Side-chain swaps in a minibinder against Corynebacterium FRC0190_01549

The starting design is a helical minibinder of 89 residues that lays its third helix across the UPF0102 protein FRC0190_01549 from Corynebacterium, with further contacts from its second and fourth helices and nearby loops. All structures and binding effects here come from computation rather than measurement.

Target sequence: MAARHNHYLAVLGEDFVAQQYANEGYDITARNVAFSVGEIDIIATSPQGEVVFIEVKTRSSSLMDAAEAVTPTKMRKIHRAASIWLQGKPFADIRFDVVAVHVDEYGELDMTRYQGVEYGAC

Starting design: NKKEKIVEKIIDFLKKEFGFDDDDDSFSSLTKILYDVVYDDDDDDDLDEFYDILFNYVYLFFYLYFKKNIKKFKKAIKKLKKFFKKLRR

Predicted starting complex, target first:
Amino acid sequence: MAARHNHYLAVLGEDFVAQQYANEGYDITARNVAFSVGEIDIIATSPQGEVVFIEVKTRSSSLMDAAEAVTPTKMRKIHRAASIWLQGKPFADIRFDVVAVHVDEYGELDMTRYQGVEYGAC
Amino acid sequence: NKKEKIVEKIIDFLKKEFGFDDDDDSFSSLTKILYDVVYDDDDDDDLDEFYDILFNYVYLFFYLYFKKNIKKFKKAIKKLKKFFKKLRR
Repeated sequence: MAARHNHYLAVLGEDFVAQQYANEGYDITARNVAFSVGEIDIIATSPQGEVVFIEVKTRSSSLMDAAEAVTPTKMRKIHRAASIWLQGKPFADIRFDVVAVHVDEYGELDMTRYQGVEYGAC
Repeated sequence: NKKEKIVEKIIDFLKKEFGFDDDDDSFSSLTKILYDVVYDDDDDDDLDEFYDILFNYVYLFFYLYFKKNIKKFKKAIKKLKKFFKKLRR
């Protein structure tokens, strides 16, 4: 029951984030891209051609919102997947974003965006 | 340790071929990442995956480092592929 609820929350959060980026003019290029060595939740492309690799973290508790950070291990998996995804494609400016999604007691979603997370900051 | 020596060879290659040094913050960050792969909870016997992971970290480093000079990026990737081909044999 708890595991199924957490999966449902993750899907809701990813859909919410994809919609927010789309509303800002991004093309949602791919979702749930997985390789043996890493994965990416969302890949979005701006109208100017900047490719954004997005990690989404969704939760219903606000107690840990300020303290929760993307771990170095998660960022490394995103970096590996991005490297593989980029190979064979036209060169583009790239960016890594982390988005925390909070679902309140009424089912309303809110997000905090950390744009431009530096390579190697992990 | 065998994996540590592989990382050492990659770092030496990068320093000699491209002139990177430990005072460069982005190169220092890459160096830390490559060594962290050695110390991760990975299977020691899966060298093919290990090489692929290291290659992709250096690939992304070049992508970000040379992004304004696509010709240098492509040349760097060609050299990297040749080096890894020799390293894996």

At one end of the site, the binder meets the target's positively charged R76 and R80. It then passes the target's polar S83 and Q87 and reaches a largely nonpolar surface formed by L86, F91, I94 and Y119. Each trial makes swaps in the best binder so far, called the reference, and is judged against it.

What does I53W+L64F do? Both positions lie in helix 3, where I53 rests against target V37 and R80, and L64 against target I94 and Y119. The variant ranks far worse, and its position on the target cannot be predicted reliably. The larger rings may crowd the interface, though neither swap can be blamed alone.

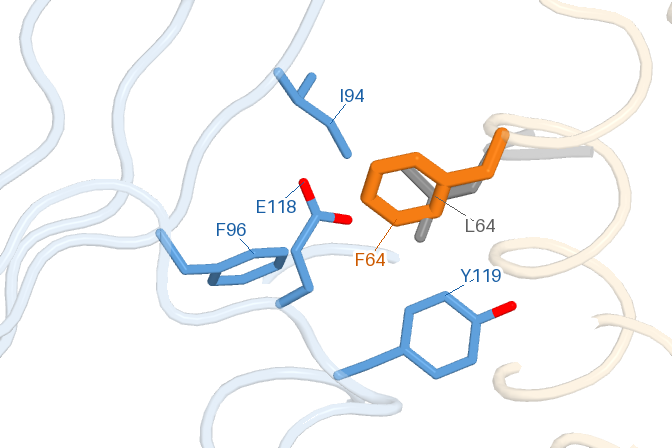
L64F is shown with the old side chain in gray, the new one in orange, and target I94, F96, E118 and Y119 in blue. Here and below, any dashes link polar atoms that lie close in one sampled model; the description keeps to bonds found in a majority of the models.

How does Y59N+L64K fare? In helix 3, Y59 lies against target Q87, while L64 covers target I94 and Y119. This is a far poorer predicted binder, with no dependable placement. Burying a lysine's charge in a nonpolar patch is a plausible cost, as is losing the tyrosine ring.

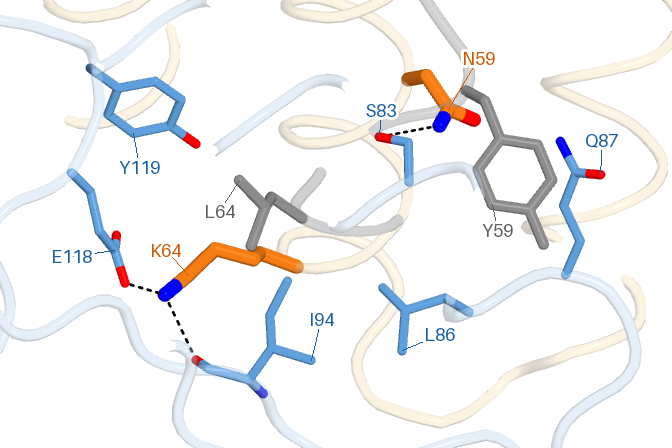
Y59N+L64K appears with target S83, L86, Q87, I94 and Y119.

What follows from L30F+I70F? L30 in helix 2 only grazes target Y119, and I70 in helix 4 touches target F91. The pair ranks worse. F30 now sits against Y119 and F70 still meets F91, so the contacts do not explain the decline. Added contact is no guarantee of improvement.

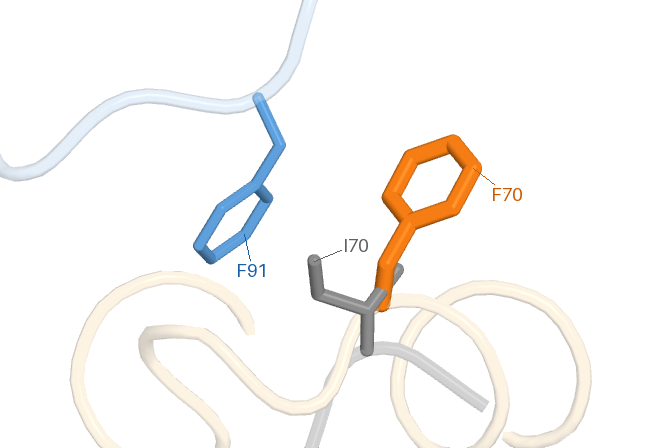
I70F is drawn beside target F91.

What about Y57N? This helix 3 tyrosine lies along target R76 and R80, hydrogen bonding to R80 and to the backbone of R76, while its own backbone bonds to target Y119. The swap is predicted to be very damaging, and no reliable complex emerges. A short, neutral amide probably gives up the ring's surface without offering the arginines a comparable attraction.

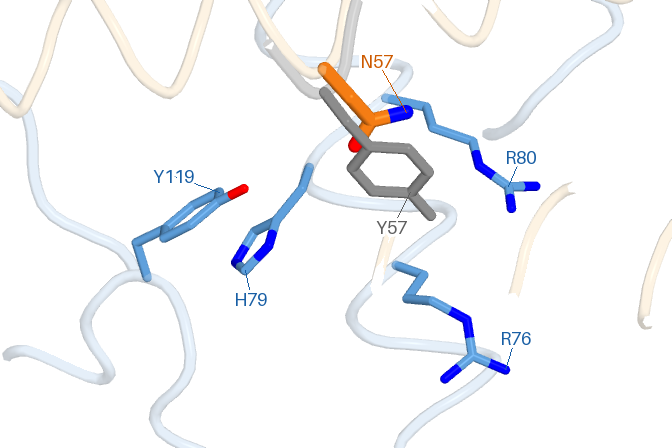
Y57N is shown among target R76, H79, R80 and Y119.

Where does I53V+F61N land? In helix 3, I53 contacts target V37 and R80, and F61 just brushes target Y119. It ranks far worse, leaving the binding arrangement uncertain. F61 may support the binder's own fold in a way asparagine cannot, but the trial does not separate that from the shortening at position 53.

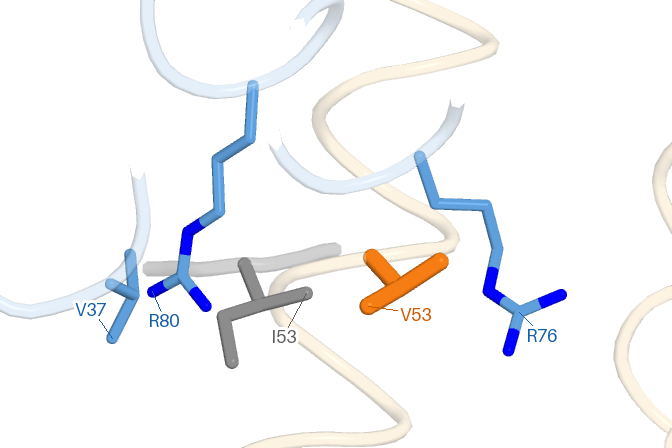
I53V appears with target V37, R76 and R80.

How does the complex respond to I70Y, at the helix 4 isoleucine that touches target F91? The variant is expected to be a weaker binder. Y70 keeps that contact, while binder D36 stops nestling against target R76. Both aromatics tried here accompany a decline, which suggests isoleucine fits better, although the local contacts do not show why.

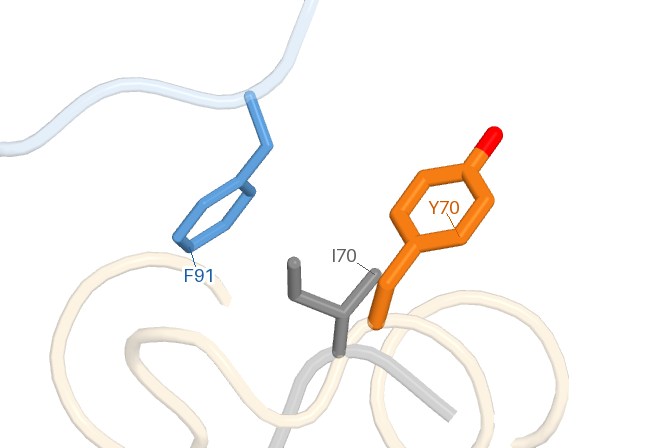
I70Y is shown next to target F91.

What comes of D45Y+E49L? D45, in a loop, has no steady partner on the target, and E49 in helix 3 leans on target V37. The design ranks better and replaces the start as the reference. L49 keeps the V37 contact, and Y45 has no lasting contact at this stage. Leucine may be a more suitable neighbor for valine, and removing acids may ease repulsion within a very acidic stretch of the binder. Either swap could be responsible.

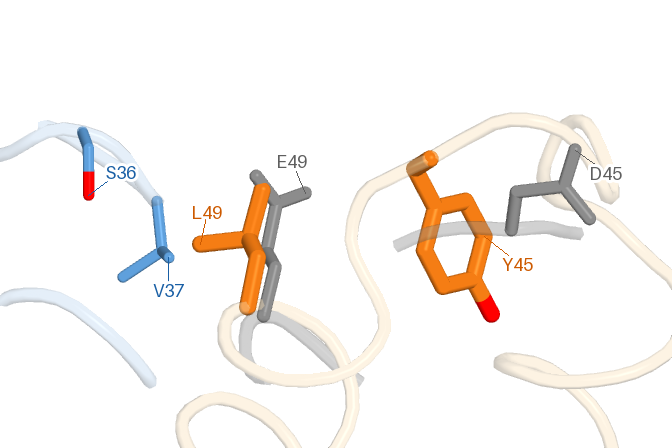
D45Y+E49L is drawn with target S36 and V37.

What is the effect of D36H+D43E? D36 in helix 2 lies against target R76 and forms a salt bridge with it, whereas the loop residue D43 makes no consistent target contact. The result is a better predicted binder, and both swaps carry forward. H36 rests on R76 and hydrogen bonds to it, E43 has no steady partner, and binder K67 eases away from target F91. Histidine's ring and hydrogen bond may make up for the salt bridge, but the gain belongs to the pair.

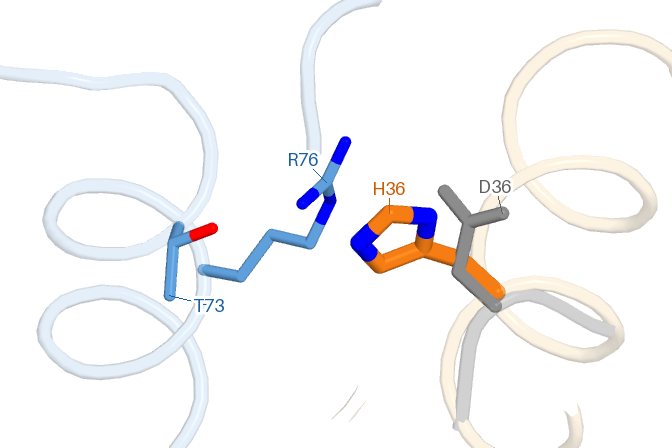
D36H appears beside target T73 and R76.

What happens with N56E? N56 in helix 3 touches target S83, bonds to it through the backbone, and makes side-chain hydrogen bonds to target S83 and Q87. The swap is predicted to stabilize the complex and joins the reference. E56 preserves those interactions and also reaches target I84, although binder L60 loses touch with target F96. The longer side chain probably adds surface while still satisfying its polar partners.

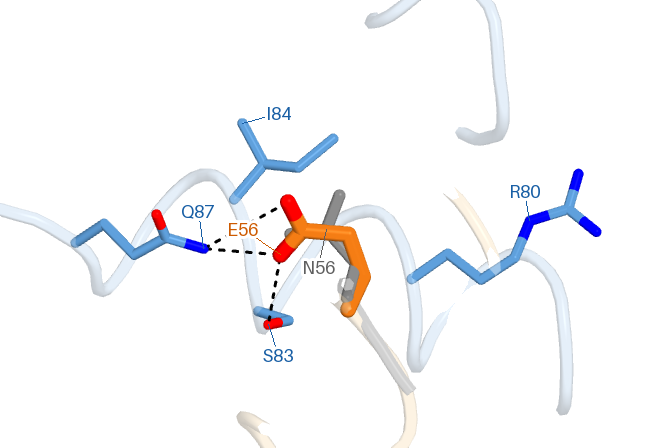
N56E is shown with target R80, S83, I84 and Q87.

How does Y57A+Y59Q compare? The Y57 ring spans target R76 and R80, and the Y59 ring meets target Q87. The variant ranks far worse and cannot be placed with confidence. Alanine, like asparagine, presumably offers the arginines too little in exchange for the ring, and the swap at 59 may add to the cost.

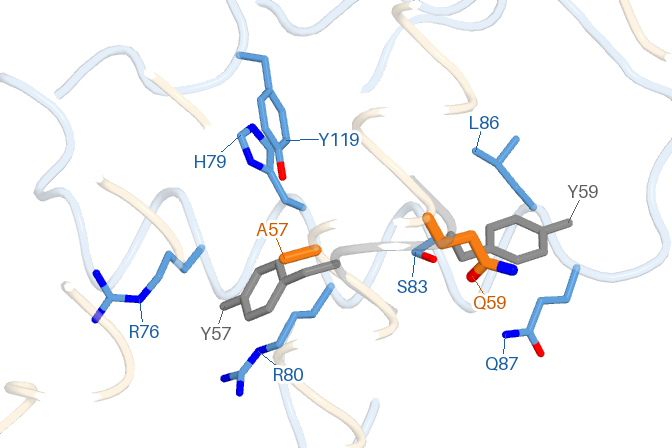
Y57A+Y59Q appears with target R76, R80, S83, Q87 and Y119.

What should we expect of E56S+Y63L? E56 engages target S83, I84 and Q87. Farther along helix 3, Y63 fits against target L86, F91 and I94 and hydrogen bonds to the backbone of target A92. The pair is predicted to be severely damaging, with no trustworthy model of the complex. Serine has less reach and leucine lacks both ring and hydroxyl, so either could matter.

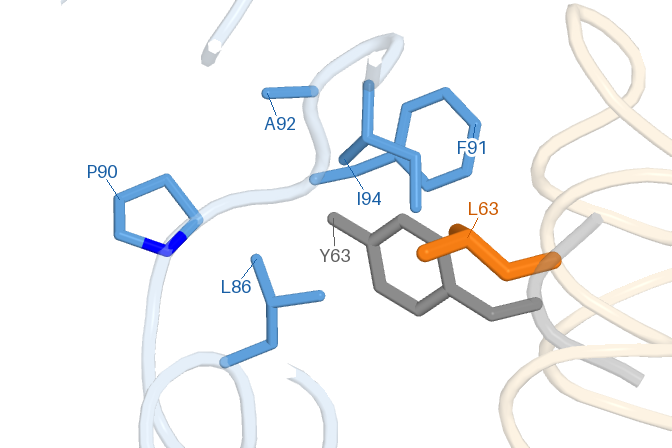
Y63L is drawn among target L86, P90, F91, A92 and I94.

And E56R+Y63R, which replaces the same glutamate beside target S83 and the same tyrosine beside target F91? This is expected to be a much weaker binder, again without a settled placement. R56 may be repelled by target R80, and R63 brings charge to a nonpolar patch, but their shares are unknown.

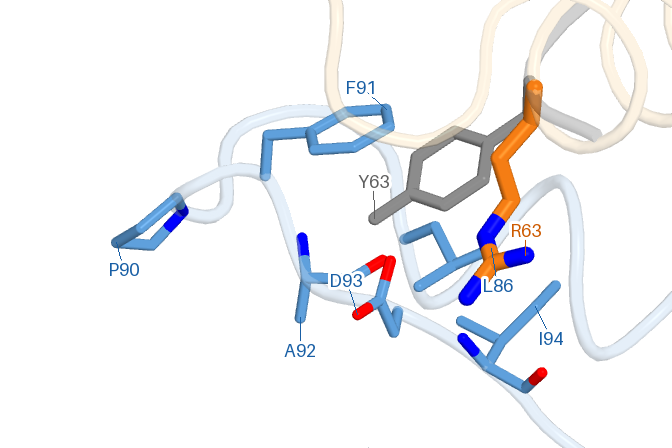
Y63R is shown on the earlier design's pose, with target L86, F91, A92, D93 and I94.

What does Y59K do, exchanging only the ring that rests on target Q87? It is predicted to destabilize the complex greatly. K59 touches target S83 and hydrogen bonds to Q87, while binder E56 loses its own bond to Q87. The lysine thus seems to displace an existing bond while sacrificing the ring's broad surface. A need for that ring would also fit the results with asparagine and glutamine here.

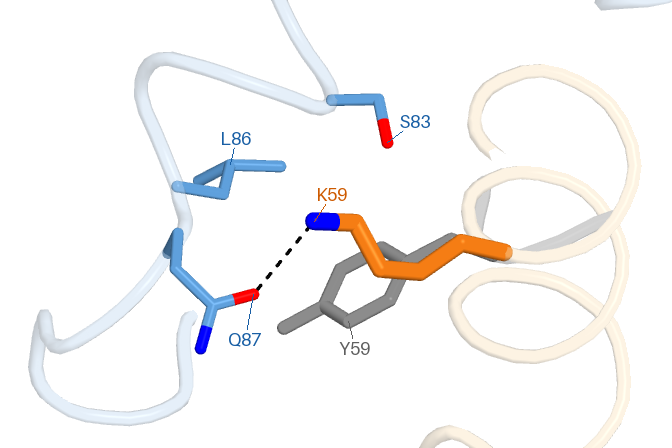
Y59K appears with target S83, L86 and Q87.

How does I53A+Y57D turn out? I53 contacts target V37 and R80, and Y57 lies along target R76 and R80, hydrogen bonding to both. The pair ranks better and becomes the reference. A53 retains only the R80 contact. D57 gives up R76 but sits against R80, forms a salt bridge with it and keeps the backbone bond to target Y119. Binder E43 loses a salt bridge it had acquired with target K77. Negative charge probably compensates for the ring as neutral asparagine and alanine could not, though A53 may also contribute by making room.

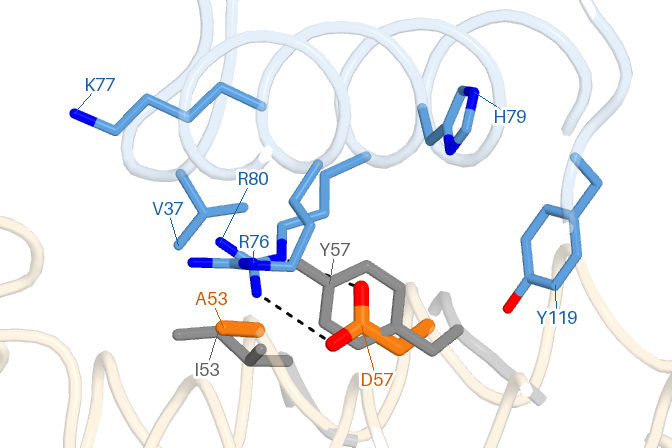
I53A+Y57D is shown with target V37, R76, K77, R80 and Y119.

What results from A53F+L60A? In helix 3, A53 touches target R80, and L60 sits against target H79 and Y119. This is a far poorer predicted binder whose docking is unresolved. Alanine at 60 may leave a cavity, and phenylalanine at 53 may crowd R80, as tryptophan might have earlier. Neither effect is isolated.

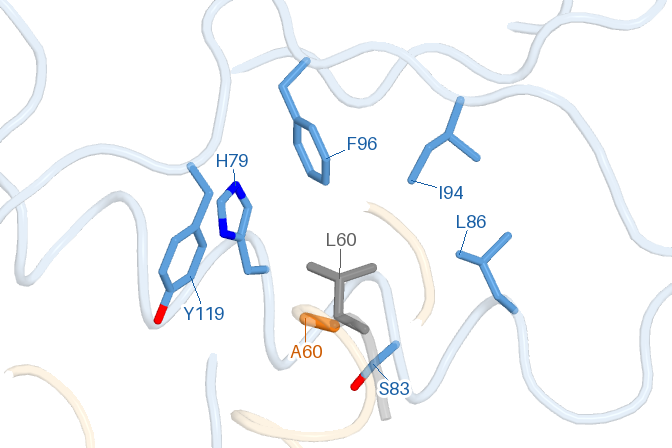
L60A is drawn among target H79, S83, L86, I94, F96 and Y119.

Where does V37I+E56D stand? The binder's V37, in helix 2, skims target R80, while E56 now lies against target R80, S83 and I84 and bonds to target S83 and Q87. The variant ranks worse. I37 remains peripheral. D56 keeps its other partners and the backbone bond to S83, but loses its side-chain bond and close fit with that serine. The shorter acid is the likelier cause, though it is not tested alone.

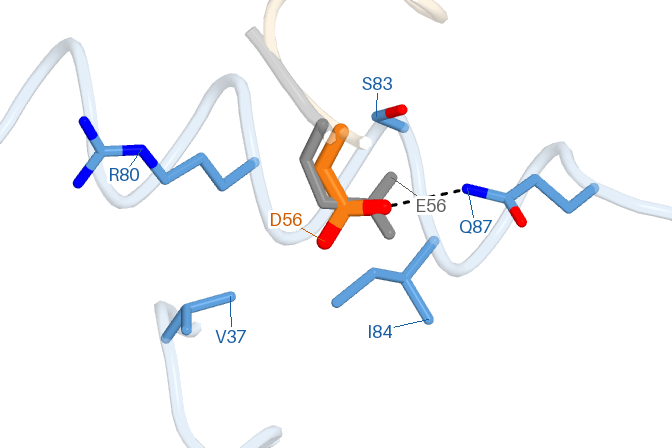
E56D appears with target R80, S83, I84 and Q87.

What does Y63R do by itself, at the tyrosine that meets target L86, F91, A92 and I94? It is expected to give a weaker binder. R63 still touches L86 and F91 and bonds to the A92 backbone, but I94 drops out, as does the backbone bond from binder E56 to target S83. Arginine apparently reproduces the tyrosine's hydrogen bond better than its nonpolar fit.

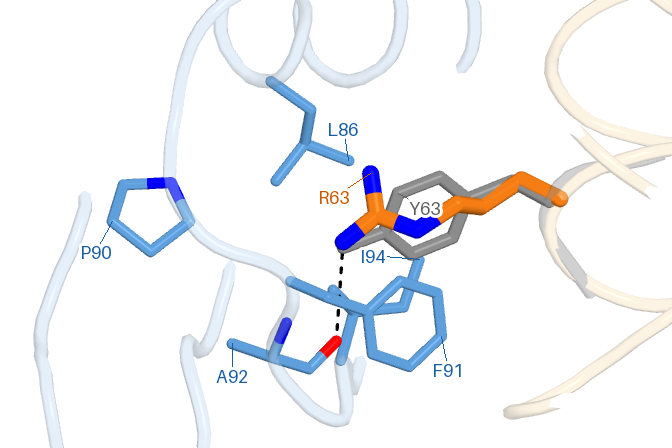
Y63R is shown beside target L86, P90, F91, A92 and I94.

What about K67R, at a loop lysine in only faint contact with target F91? The swap is predicted to be tolerated, ranking about the same, and the reference keeps its lysine. R67 settles against F91, but this contact at the edge of the site seems to add little.

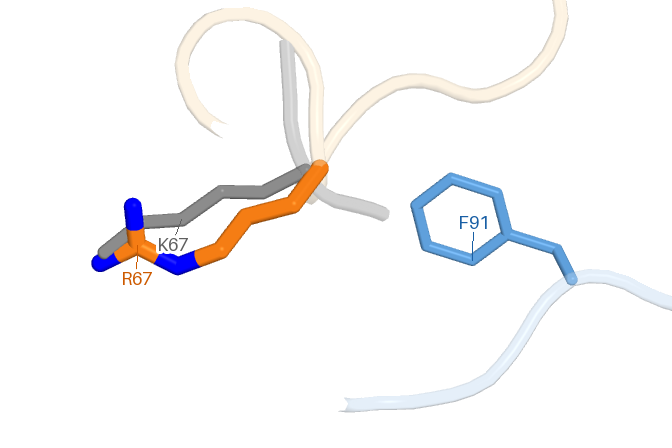
K67R is drawn next to target F91.

The best design overall carries D36H+D43E+D45Y+E49L+I53A+N56E+Y57D. It ranks far better than the start, and its interface is predicted with confidence.

Final design: NKKEKIVEKIIDFLKKEFGFDDDDDSFSSLTKILYHVVYDDDEDYDLDLFYDALFEDVYLFFYLYFKKNIKKFKKAIKKLKKFFKKLRR

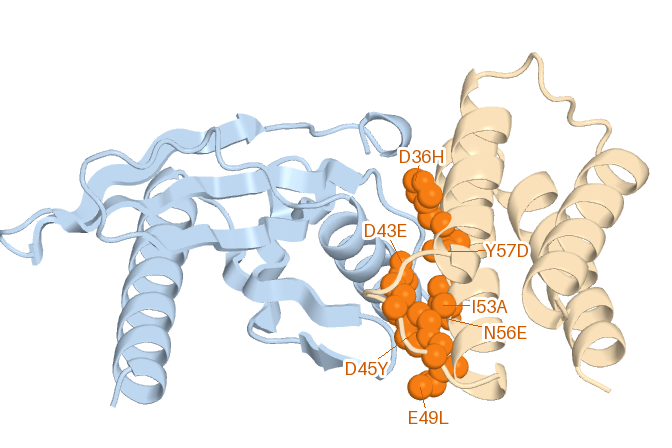
The final complex is shown with the target in pale blue, the binder in pale orange, and side chains that differ from the start as orange spheres.

So what does this target want from a binder? Around target R76 and R80, the predictions favor well-placed acids. In the final model, binder D40 forms a salt bridge with R76, D57 with R80, and E43 with both. Binder H36 rests on R76, and Y45 now hydrogen bonds to R80 and touches target V37. Aspartate at 57 is favored together with a small alanine at 53, whereas variants with a short neutral residue at 57 or a bulky ring at 53 rank far worse.

In the middle of the site, the predictions favor glutamate at binder position 56, long enough to engage target S83, I84 and Q87, and tyrosine at 59 against Q87. Over the nonpolar surface, they favor keeping binder L60 and L64 against target Y119, I70 against target F91, and Y63 with its ring among target L86, F91 and I94 and its hydrogen bond to the A92 backbone. Although several of these preferences rest on paired swaps, the predictions argue against shortening 56 or 60, placing positive charge at 59, 63 or 64, and enlarging 64 or 70 to an aromatic ring.